Side-chain replacements in a nanobody against a Corallococcus DUF1579 protein

Target, the DUF1579 domain-containing protein from Corallococcus: MSQERLQQSLSAGPHHLLSRLVGTWEGVARTWFQPDKLEDESPISGTFRSVLDGRYVVHEYTSAMGGKPLSGIATLGYHLDGRQFTLSWVDTFHVGTDIMSLLGEPGVSDSISVTGSYYTGEQTPRWGWRVDIEVAGPDALVITHFNIEPGAEPQKAIEIQYKRRG

Starting nanobody, numbered sequentially rather than by an antibody scheme: EVQLLESGGGLVQPGGSLRLSCAASGFEGVFFMDSWVRQAPGKGPEWVSGIIDYDDLSYYAASVKGRFTISRDNSKNTLYLQMNSLRAEDTAVYYCARTNFFMPFAIFEPRGQGTLVTVSS

The two are predicted to dock like this:
Amino acid sequence: MSQERLQQSLSAGPHHLLSRLVGTWEGVARTWFQPDKLEDESPISGTFRSVLDGRYVVHEYTSAMGGKPLSGIATLGYHLDGRQFTLSWVDTFHVGTDIMSLLGEPGVSDSISVTGSYYTGEQTPRWGWRVDIEVAGPDALVITHFNIEPGAEPQKAIEIQYKRRG
Amino acid sequence: EVQLLESGGGLVQPGGSLRLSCAASGFEGVFFMDSWVRQAPGKGPEWVSGIIDYDDLSYYAASVKGRFTISRDNSKNTLYLQMNSLRAEDTAVYYCARTNFFMPFAIFEPRGQGTLVTVSS
Repeated sequence: MSQERLQQSLSAGPHHLLSRLVGTWEGVARTWFQPDKLEDESPISGTFRSVLDGRYVVHEYTSAMGGKPLSGIATLGYHLDGRQFTLSWVDTFHVGTDIMSLLGEPGVSDSISVTGSYYTGEQTPRWGWRVDIEVAGPDALVITHFNIEPGAEPQKAIEIQYKRRG
Repeated sequence: EVQLLESGGGLVQPGGSLRLSCAASGFEGVFFMDSWVRQAPGKGPEWVSGIIDYDDLSYYAASVKGRFTISRDNSKNTLYLQMNSLRAEDTAVYYCARTNFFMPFAIFEPRGQGTLVTVSS
């Protein structure tokens, strides 16, 4: 039962969309600390690797902030029974030794949108965080991160424009 | 409960210098991320500078880079901002934000009352 559903997803469903991310990518990461002021623009280099028989894709990357190196790892999947994309994210700059967990229902066929939250202190509300991944073409990905203050509209925080290498 | 107190603001002429301090009390740990944020009258908050304590990493907004220096003294639990070559556009209330975690943009909510810096001829 689950083997047939997984094979259908791999061939034409959400796991197939994950497989389209696979490759080696180079591009530019842009960072905003506030909506109208670009704070940093740095090169980024990364890979998306298919693992565990196509069940997950792992994004490993290196970039910089303010001329100082950073790196991160994100694991992406699709929960068949829960009908949601899943993402776990760790990073030497952005997540402060936490692991951010994000979830999102499938939308349009070329995009993934997942939302989670992060710690802001013991006596403060958690803030939201959204990651959108768009397959903009066979050799182009756009990954956009949004910071979400409680009760407020999402604000673009990071935009990665990737091109497939080689 | 963490209490933050900014001090060192004042009236200064263009080209002058000030040193801001942010003392913390009610906290026994080590802060991981320290920031200065400023807010000019009628404007939104603007991040100025920050420290992330993995490898003594200091960061500066482009508008202050080369003129401002962030530092801290863990023995006094105090964060500093040395401001040199001050300009009229540096006029603002300056707030510190000090946390034991980091996420981009988490530090635009001030924790202290702030200290006013006025730069005018």

All structures and binding effects were computed, not measured.

1. The Tyr59Val variant was predicted to bind about as tightly as the starting design, which remained the reference. In the binder's CDR2, Tyr59 had rested against target Met65, Lys68 and Phe93. Valine met target Phe33 instead, but the nanobody also sat differently, so the tie did not show that valine could fill the ring's place.

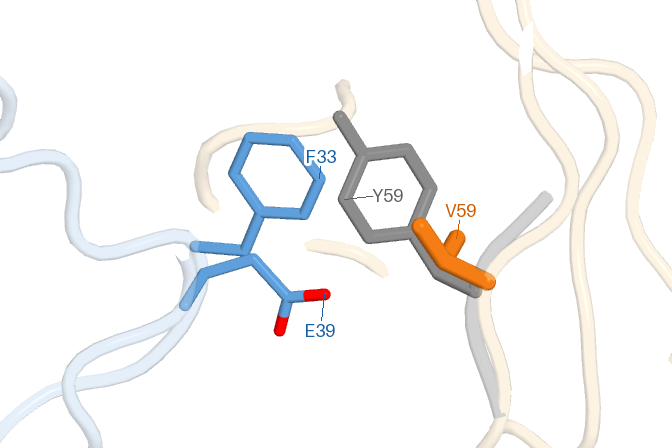
Tyr59Val near target Phe33 and Glu39, with the old binder laid onto the new pose, the old side chain gray, the new one orange and target residues blue. Only one of the repeated predictions is pictured each time, with dashes for its possible hydrogen bonds; some don't hold up in repeat predictions, and the text doesn't count them.

2. Variant Ser58Asn behaved in the prediction as a severely compromised binder. Ser58 in CDR2 had shared a backbone hydrogen bond with target Lys68, whereas the variant could not be placed reliably. Asparagine could in principle keep such a bond, so the contacts left the large loss unexplained.

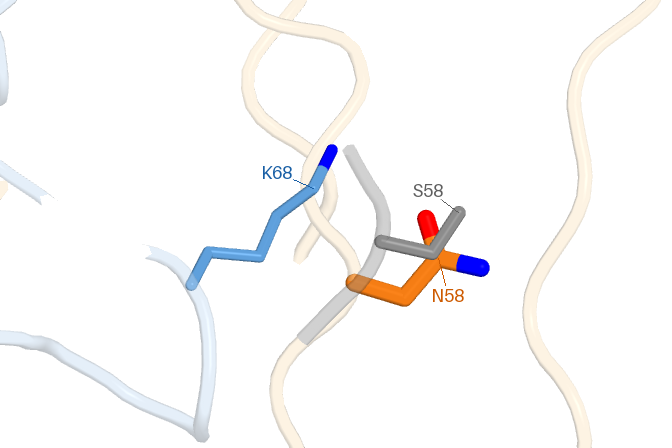
Ser58Asn beside target Lys68.

3. The binder was altered by Ser58Trp, and its modelled grip loosened. Again no trustworthy pose emerged, leaving the bond to target Lys68 in doubt. A bulky indole may have disturbed CDR2, but size alone was a poor explanation, since the smaller asparagine had fared worse.

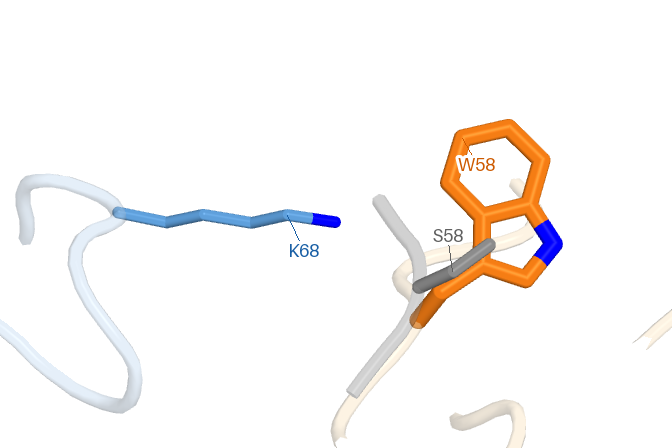
Ser58Trp beside target Lys68.

4. The predicted effect of Ala106Glu on binding was negative. Ala106 in CDR3 had made no consistent target contact, and the variant's placement was uncertain. Neighbouring binder residues lay against aromatic side chains of the target, so a carboxylate may have been costly to strip of water there.

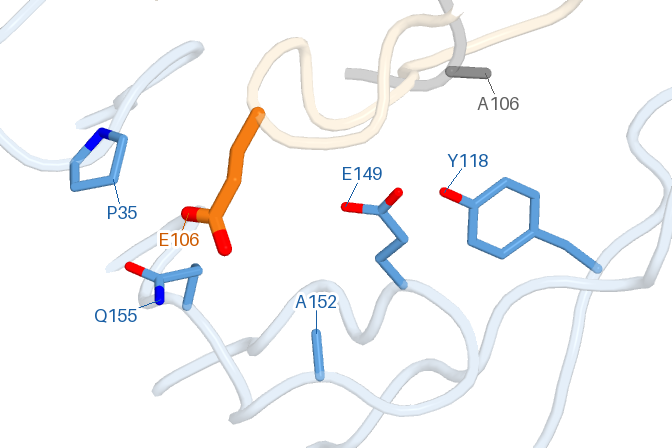
Ala106Glu laid onto the earlier pose, with target Pro35, Tyr118, Glu149 and Gln155.

5. Against the target, the Tyr59Thr form was predicted to perform worse than the reference. The binder gave up the ring that had covered target Met65, Lys68 and Phe93 and found no dependable pose. Threonine is about the size of valine, so its polar hydroxyl may have made valine's alternative arrangement less attractive.

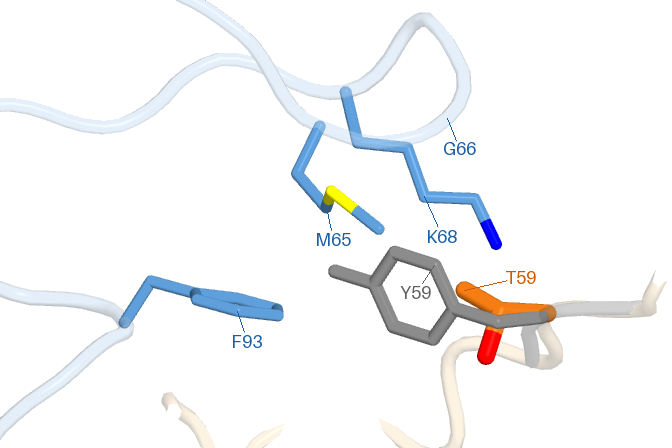
Tyr59Thr laid onto the earlier pose, with target Met65, Gly66, Lys68 and Phe93.

6. With Phe102Gly, the complex was expected to form more readily, and this variant became the reference. The CDR3 phenylalanine had leaned on target Phe93 and His94; glycine only grazed target His94, Tyr118 and Tyr119, while binder Met103 gained packing against target His94. Removing the ring and freeing the backbone may have let the loop settle better.

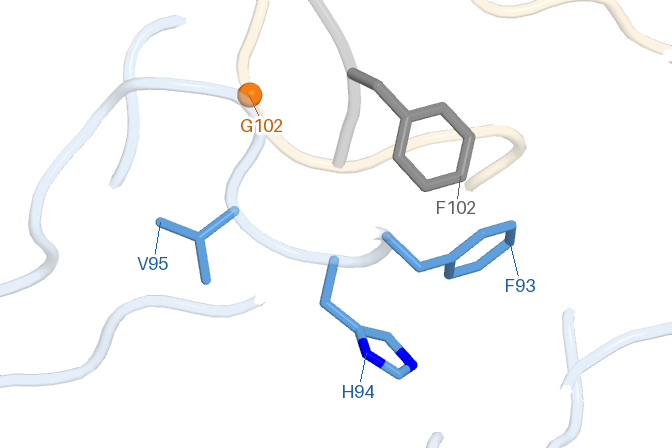
Phe102Gly with target Phe93, His94 and Val95.

7. The Met103Leu variant was predicted to bind less tightly than the reference. Met103 in CDR3 had nestled among target His94, Tyr118 and Trp129. Leucine kept those partners and added target Val95 and Met100, so lost contacts were not the explanation. The flexible, unbranched methionine perhaps fitted between the rings with less strain.

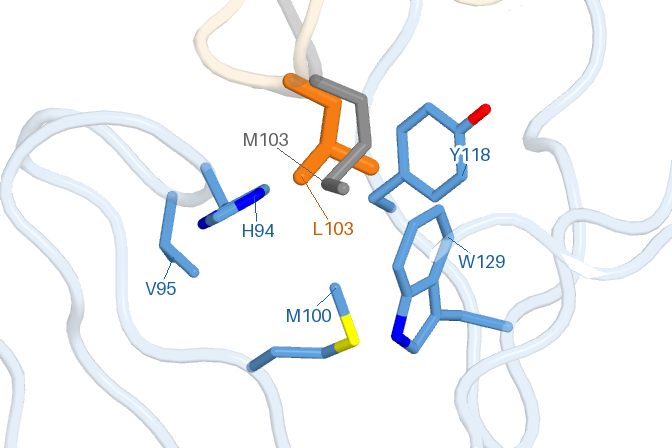
Met103Leu among target His94, Val95, Met100, Tyr118 and Trp129.

8. Variant Ile52Asp behaved as a much poorer binder in the model. Ile52 in CDR2 had lain against target Phe93, whereas aspartate held no lasting contact. Binder Phe31 now reached target Thr97, and binder Met33 and Phe101 met target Phe93. These gains apparently did not repay exchanging a hydrophobic partner of that ring for a charge.

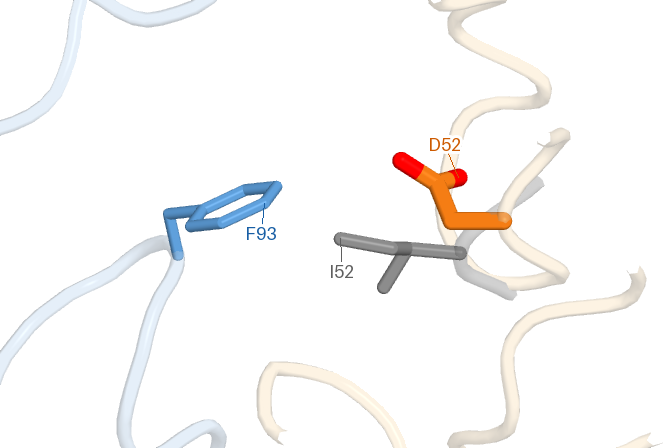
Ile52Asp beside target Phe93.

9. The binder was altered by Met33Ile, Leu57Asn and Ala106Met together. Its predicted grip tightened, and all three were carried forward. Binder position 33 in CDR1 had no persistent contact before or after, and Asn57 in CDR2 lay against target Lys68 as leucine had. In CDR3, Ala106 had brushed target Phe33, Tyr118 and Asn147, while methionine brushed target Phe33, Gln34 and Trp127. These small shifts did not explain the gain, and no single replacement could be credited.

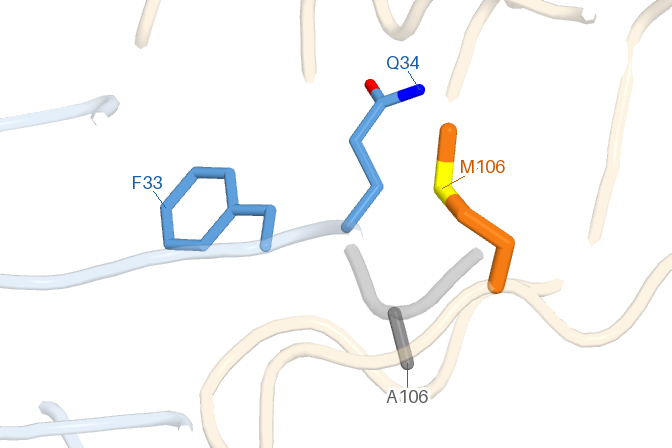
Ala106Met near target Phe33 and Gln34, with the old binder laid onto the new pose.

10. The computed effect of Tyr59Leu on binding was negative. Leucine retained target Met65 and Phe93 and reached target Phe33, but lost target Lys68; binder Met103 also picked up target Val95. Hydrophobicity alone seemed insufficient, possibly because the longer, flat tyrosine could also support the lysine's aliphatic stem.

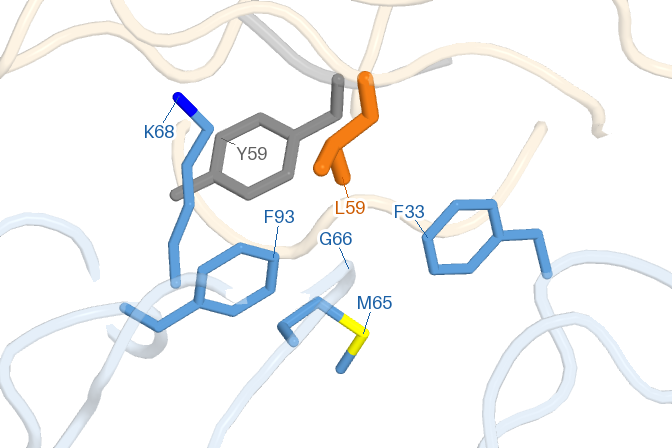
Tyr59Leu with target Phe33, Met65, Lys68 and Phe93.

11. The Ile52Asp form, made this time from the step 9 design, was predicted to perform on a par with the reference and was not kept. Packing against target Phe93 gave way to a faint touch on target Thr92, while binder Tyr54 gained a hydrogen bond to the backbone of target Gly96. That bond may have offset the loss. Comparison with step 8 suggested that this replacement's cost depended on the surrounding sequence.

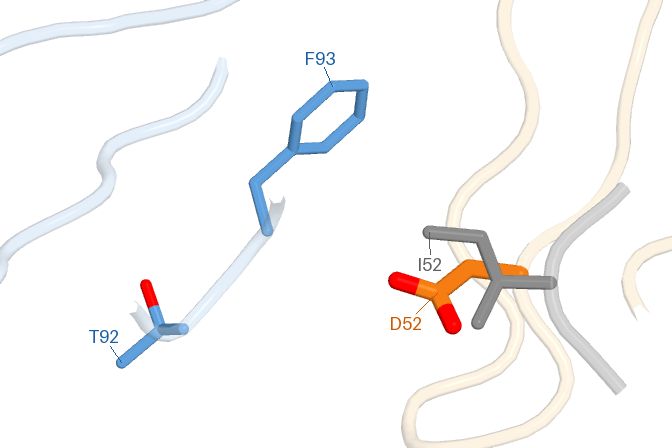
Ile52Asp with target Thr92 and Phe93.

12. With Val30Tyr, Ser58Asp and Ile107Leu, the complex was expected to form about as readily, and the reference stood. Binder position 30 in CDR1 remained without a stable contact. Ser58 had by now only skimmed target Lys68, whereas aspartate made both a salt bridge and a backbone hydrogen bond with it. In CDR3, leucine kept little of the packing of Ile107 against target Trp127. A gain and a loss may have cancelled, though neither was tested alone.

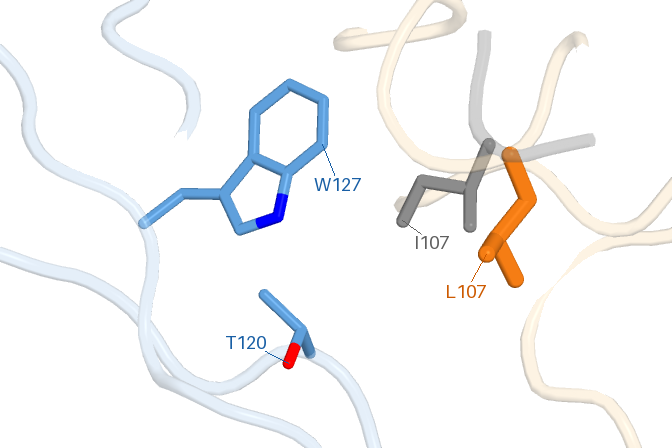
Ile107Leu with target Thr120 and Trp127.

13. The Ile107Ala variant bound less tightly than the reference in the prediction. Alanine still met target Trp127, but presumably covered less of the indole. Elsewhere, binder Met103 gained target Val95, binder Met106 gained target Gln155, and binder Phe105 lost target Asn147, so rearrangement of CDR3 may also have contributed.

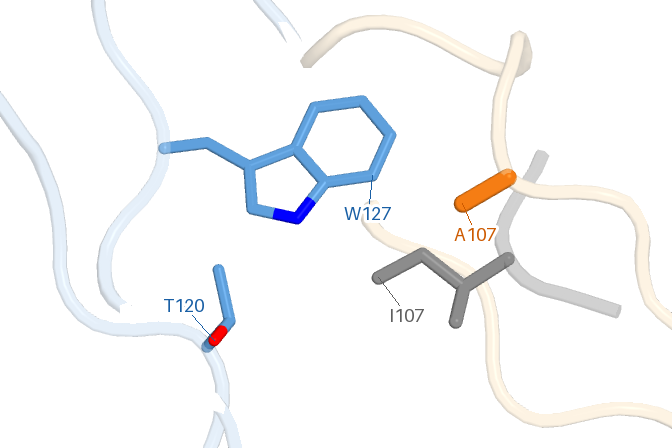
Ile107Ala with target Thr120 and Trp127.

14. Variant Asn100His was modelled as roughly equivalent to the reference and was not retained. Asn100 in CDR3 had lain against target Tyr118 and Thr120. Histidine left the tyrosine, stayed against the threonine and hydrogen-bonded to its backbone, while binder Met103 reached target Val95. The exchange appeared to be an even one.

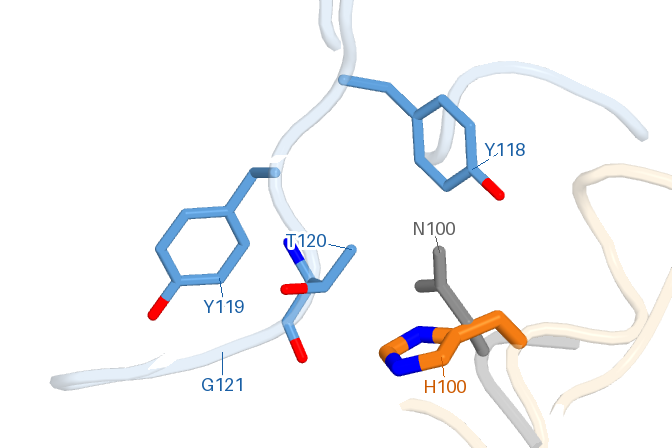
Asn100His with target Tyr118, Tyr119, Thr120 and Gly121.

15. The binder was altered by Asn57Trp, and its computed hold on the target weakened. Both side chains rested against target Lys68, so the contacts did not account for the difference. As leucine and asparagine had both been accommodated, the indole may have added awkward bulk without finding another partner.

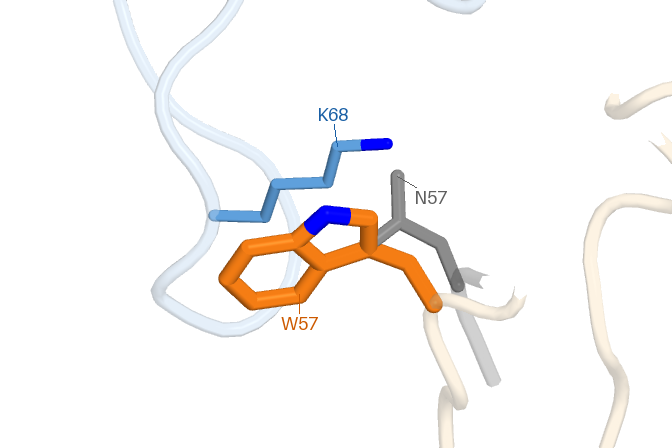
Asn57Trp beside target Lys68.

16. The predicted effect of Phe105Arg on binding was about neutral, and phenylalanine stayed. In the reference, this CDR3 residue lay against target Trp127 and Asn147; arginine kept only the tryptophan. A flat, positively charged guanidinium can pair well with an indole, which might have made up for the missing ring.

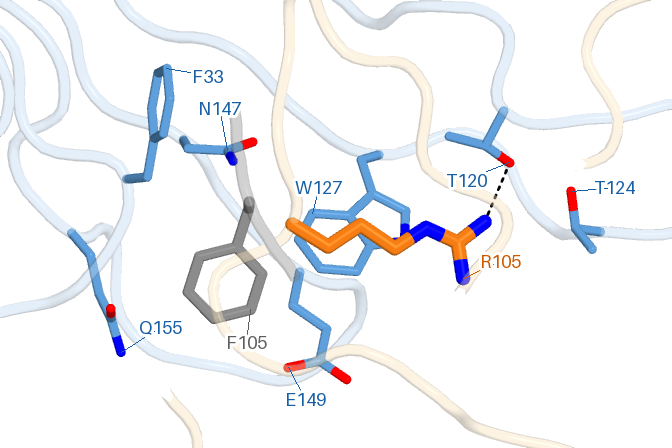
Phe105Arg with target residues including Phe33, Trp127, Asn147 and Glu149.

17. Against the target, the Phe101Asn form was predicted to perform better than the reference, and it took over that role. Phe101 in CDR3 had scarcely reached target Phe93, whereas asparagine settled against target Thr120. Binder Phe105 gained target Phe93 and lost target Asn147, binder Met106 gained target Phe33 and Trp129, and binder Pro104 left target Phe33. Shedding an underused ring probably let the loop seat its other hydrophobic side chains better.

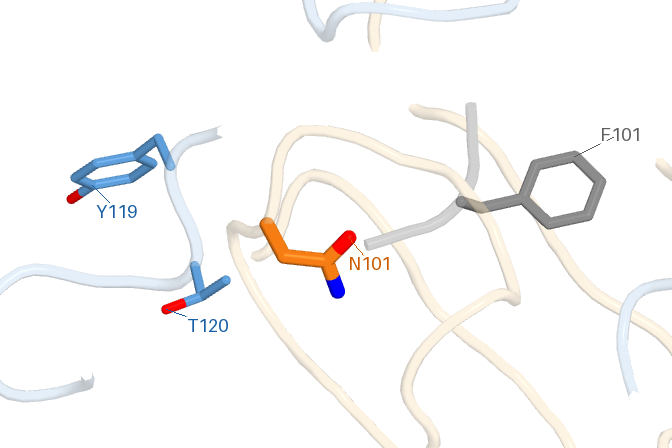
Phe101Asn near target Tyr119 and Thr120, with the old binder laid onto the new pose.

18. With Phe105Leu, the complex was expected to form far less readily. Phenylalanine had bridged target Phe33 and Phe93, and leucine held only the former. Binder Met106 lost target Ala157 and binder Ile107 lost target Thr120, although binder Pro104 gained target His94. In this arrangement, unlike that of step 16, the ring appeared to brace much of CDR3.

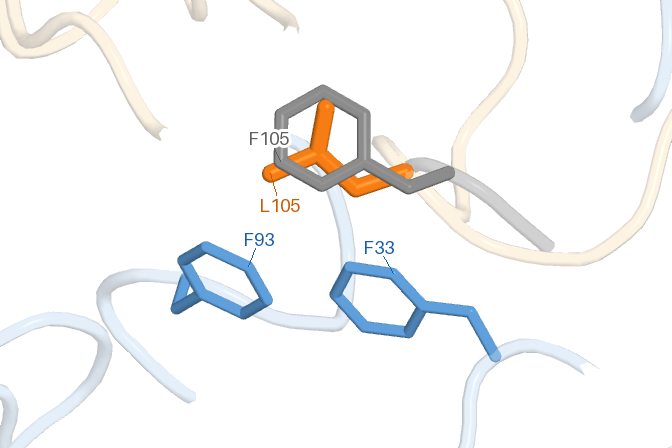
Phe105Leu with target Phe33 and Phe93.

The best design came from step 17 and carried Met33Ile, Leu57Asn, Phe101Asn, Phe102Gly and Ala106Met. It was predicted to bind far better than the starting nanobody, and its interface was modelled with confidence.

Final sequence: EVQLLESGGGLVQPGGSLRLSCAASGFEGVFFIDSWVRQAPGKGPEWVSGIIDYDDNSYYAASVKGRFTISRDNSKNTLYLQMNSLRAEDTAVYYCARTNNGMPFMIFEPRGQGTLVTVSS

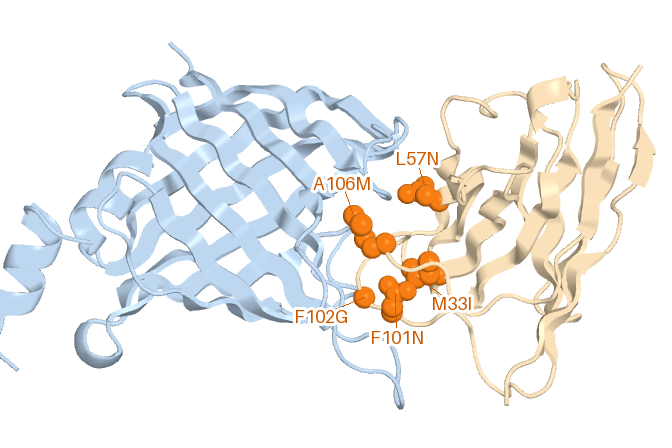
The whole final complex, with the target pale blue, the binder pale orange and side chains that differ from the start as orange spheres.

The predictions favoured a CDR3 that fitted hydrophobic side chains among the target's aromatic rings. Binder position 103 did best with flexible methionine, against target Trp89, His94, Tyr118 and Trp129, and position 105 with phenylalanine, spanning target Phe33 and Phe93. Position 107 suited isoleucine, against target Thr120 and Trp127. Binder Met106 met target Phe33, Trp129 and Ala157, though its contribution was never isolated. Earlier in the loop, smaller residues were preferred: asparagine at 101, against target Thr120, and glycine at 102, whose backbone finally hydrogen-bonded to that of target Val95 and Gly96.

In CDR2, the predictions favoured tyrosine at 59, across target Met65, Lys68 and Phe93, and a modest side chain at 57, beside that lysine. Hydrophobic isoleucine was the safer choice at 52, against target Phe93. Unvaried framework residues also took part: binder Glu46 formed a salt bridge with target Lys37, binder Pro45 and Trp47 made backbone hydrogen bonds to target Gln34, and that tryptophan lay against target Phe33 and Glu39.

The models argued against phenylalanine at binder positions 101 and 102, tryptophan at 57 or 58, asparagine at 58, threonine or leucine at 59, leucine at 103 or 105, glutamate at 106 and alanine at 107. Each preference belonged to the sequence in which it was tested, since contacts shifted as the loops changed.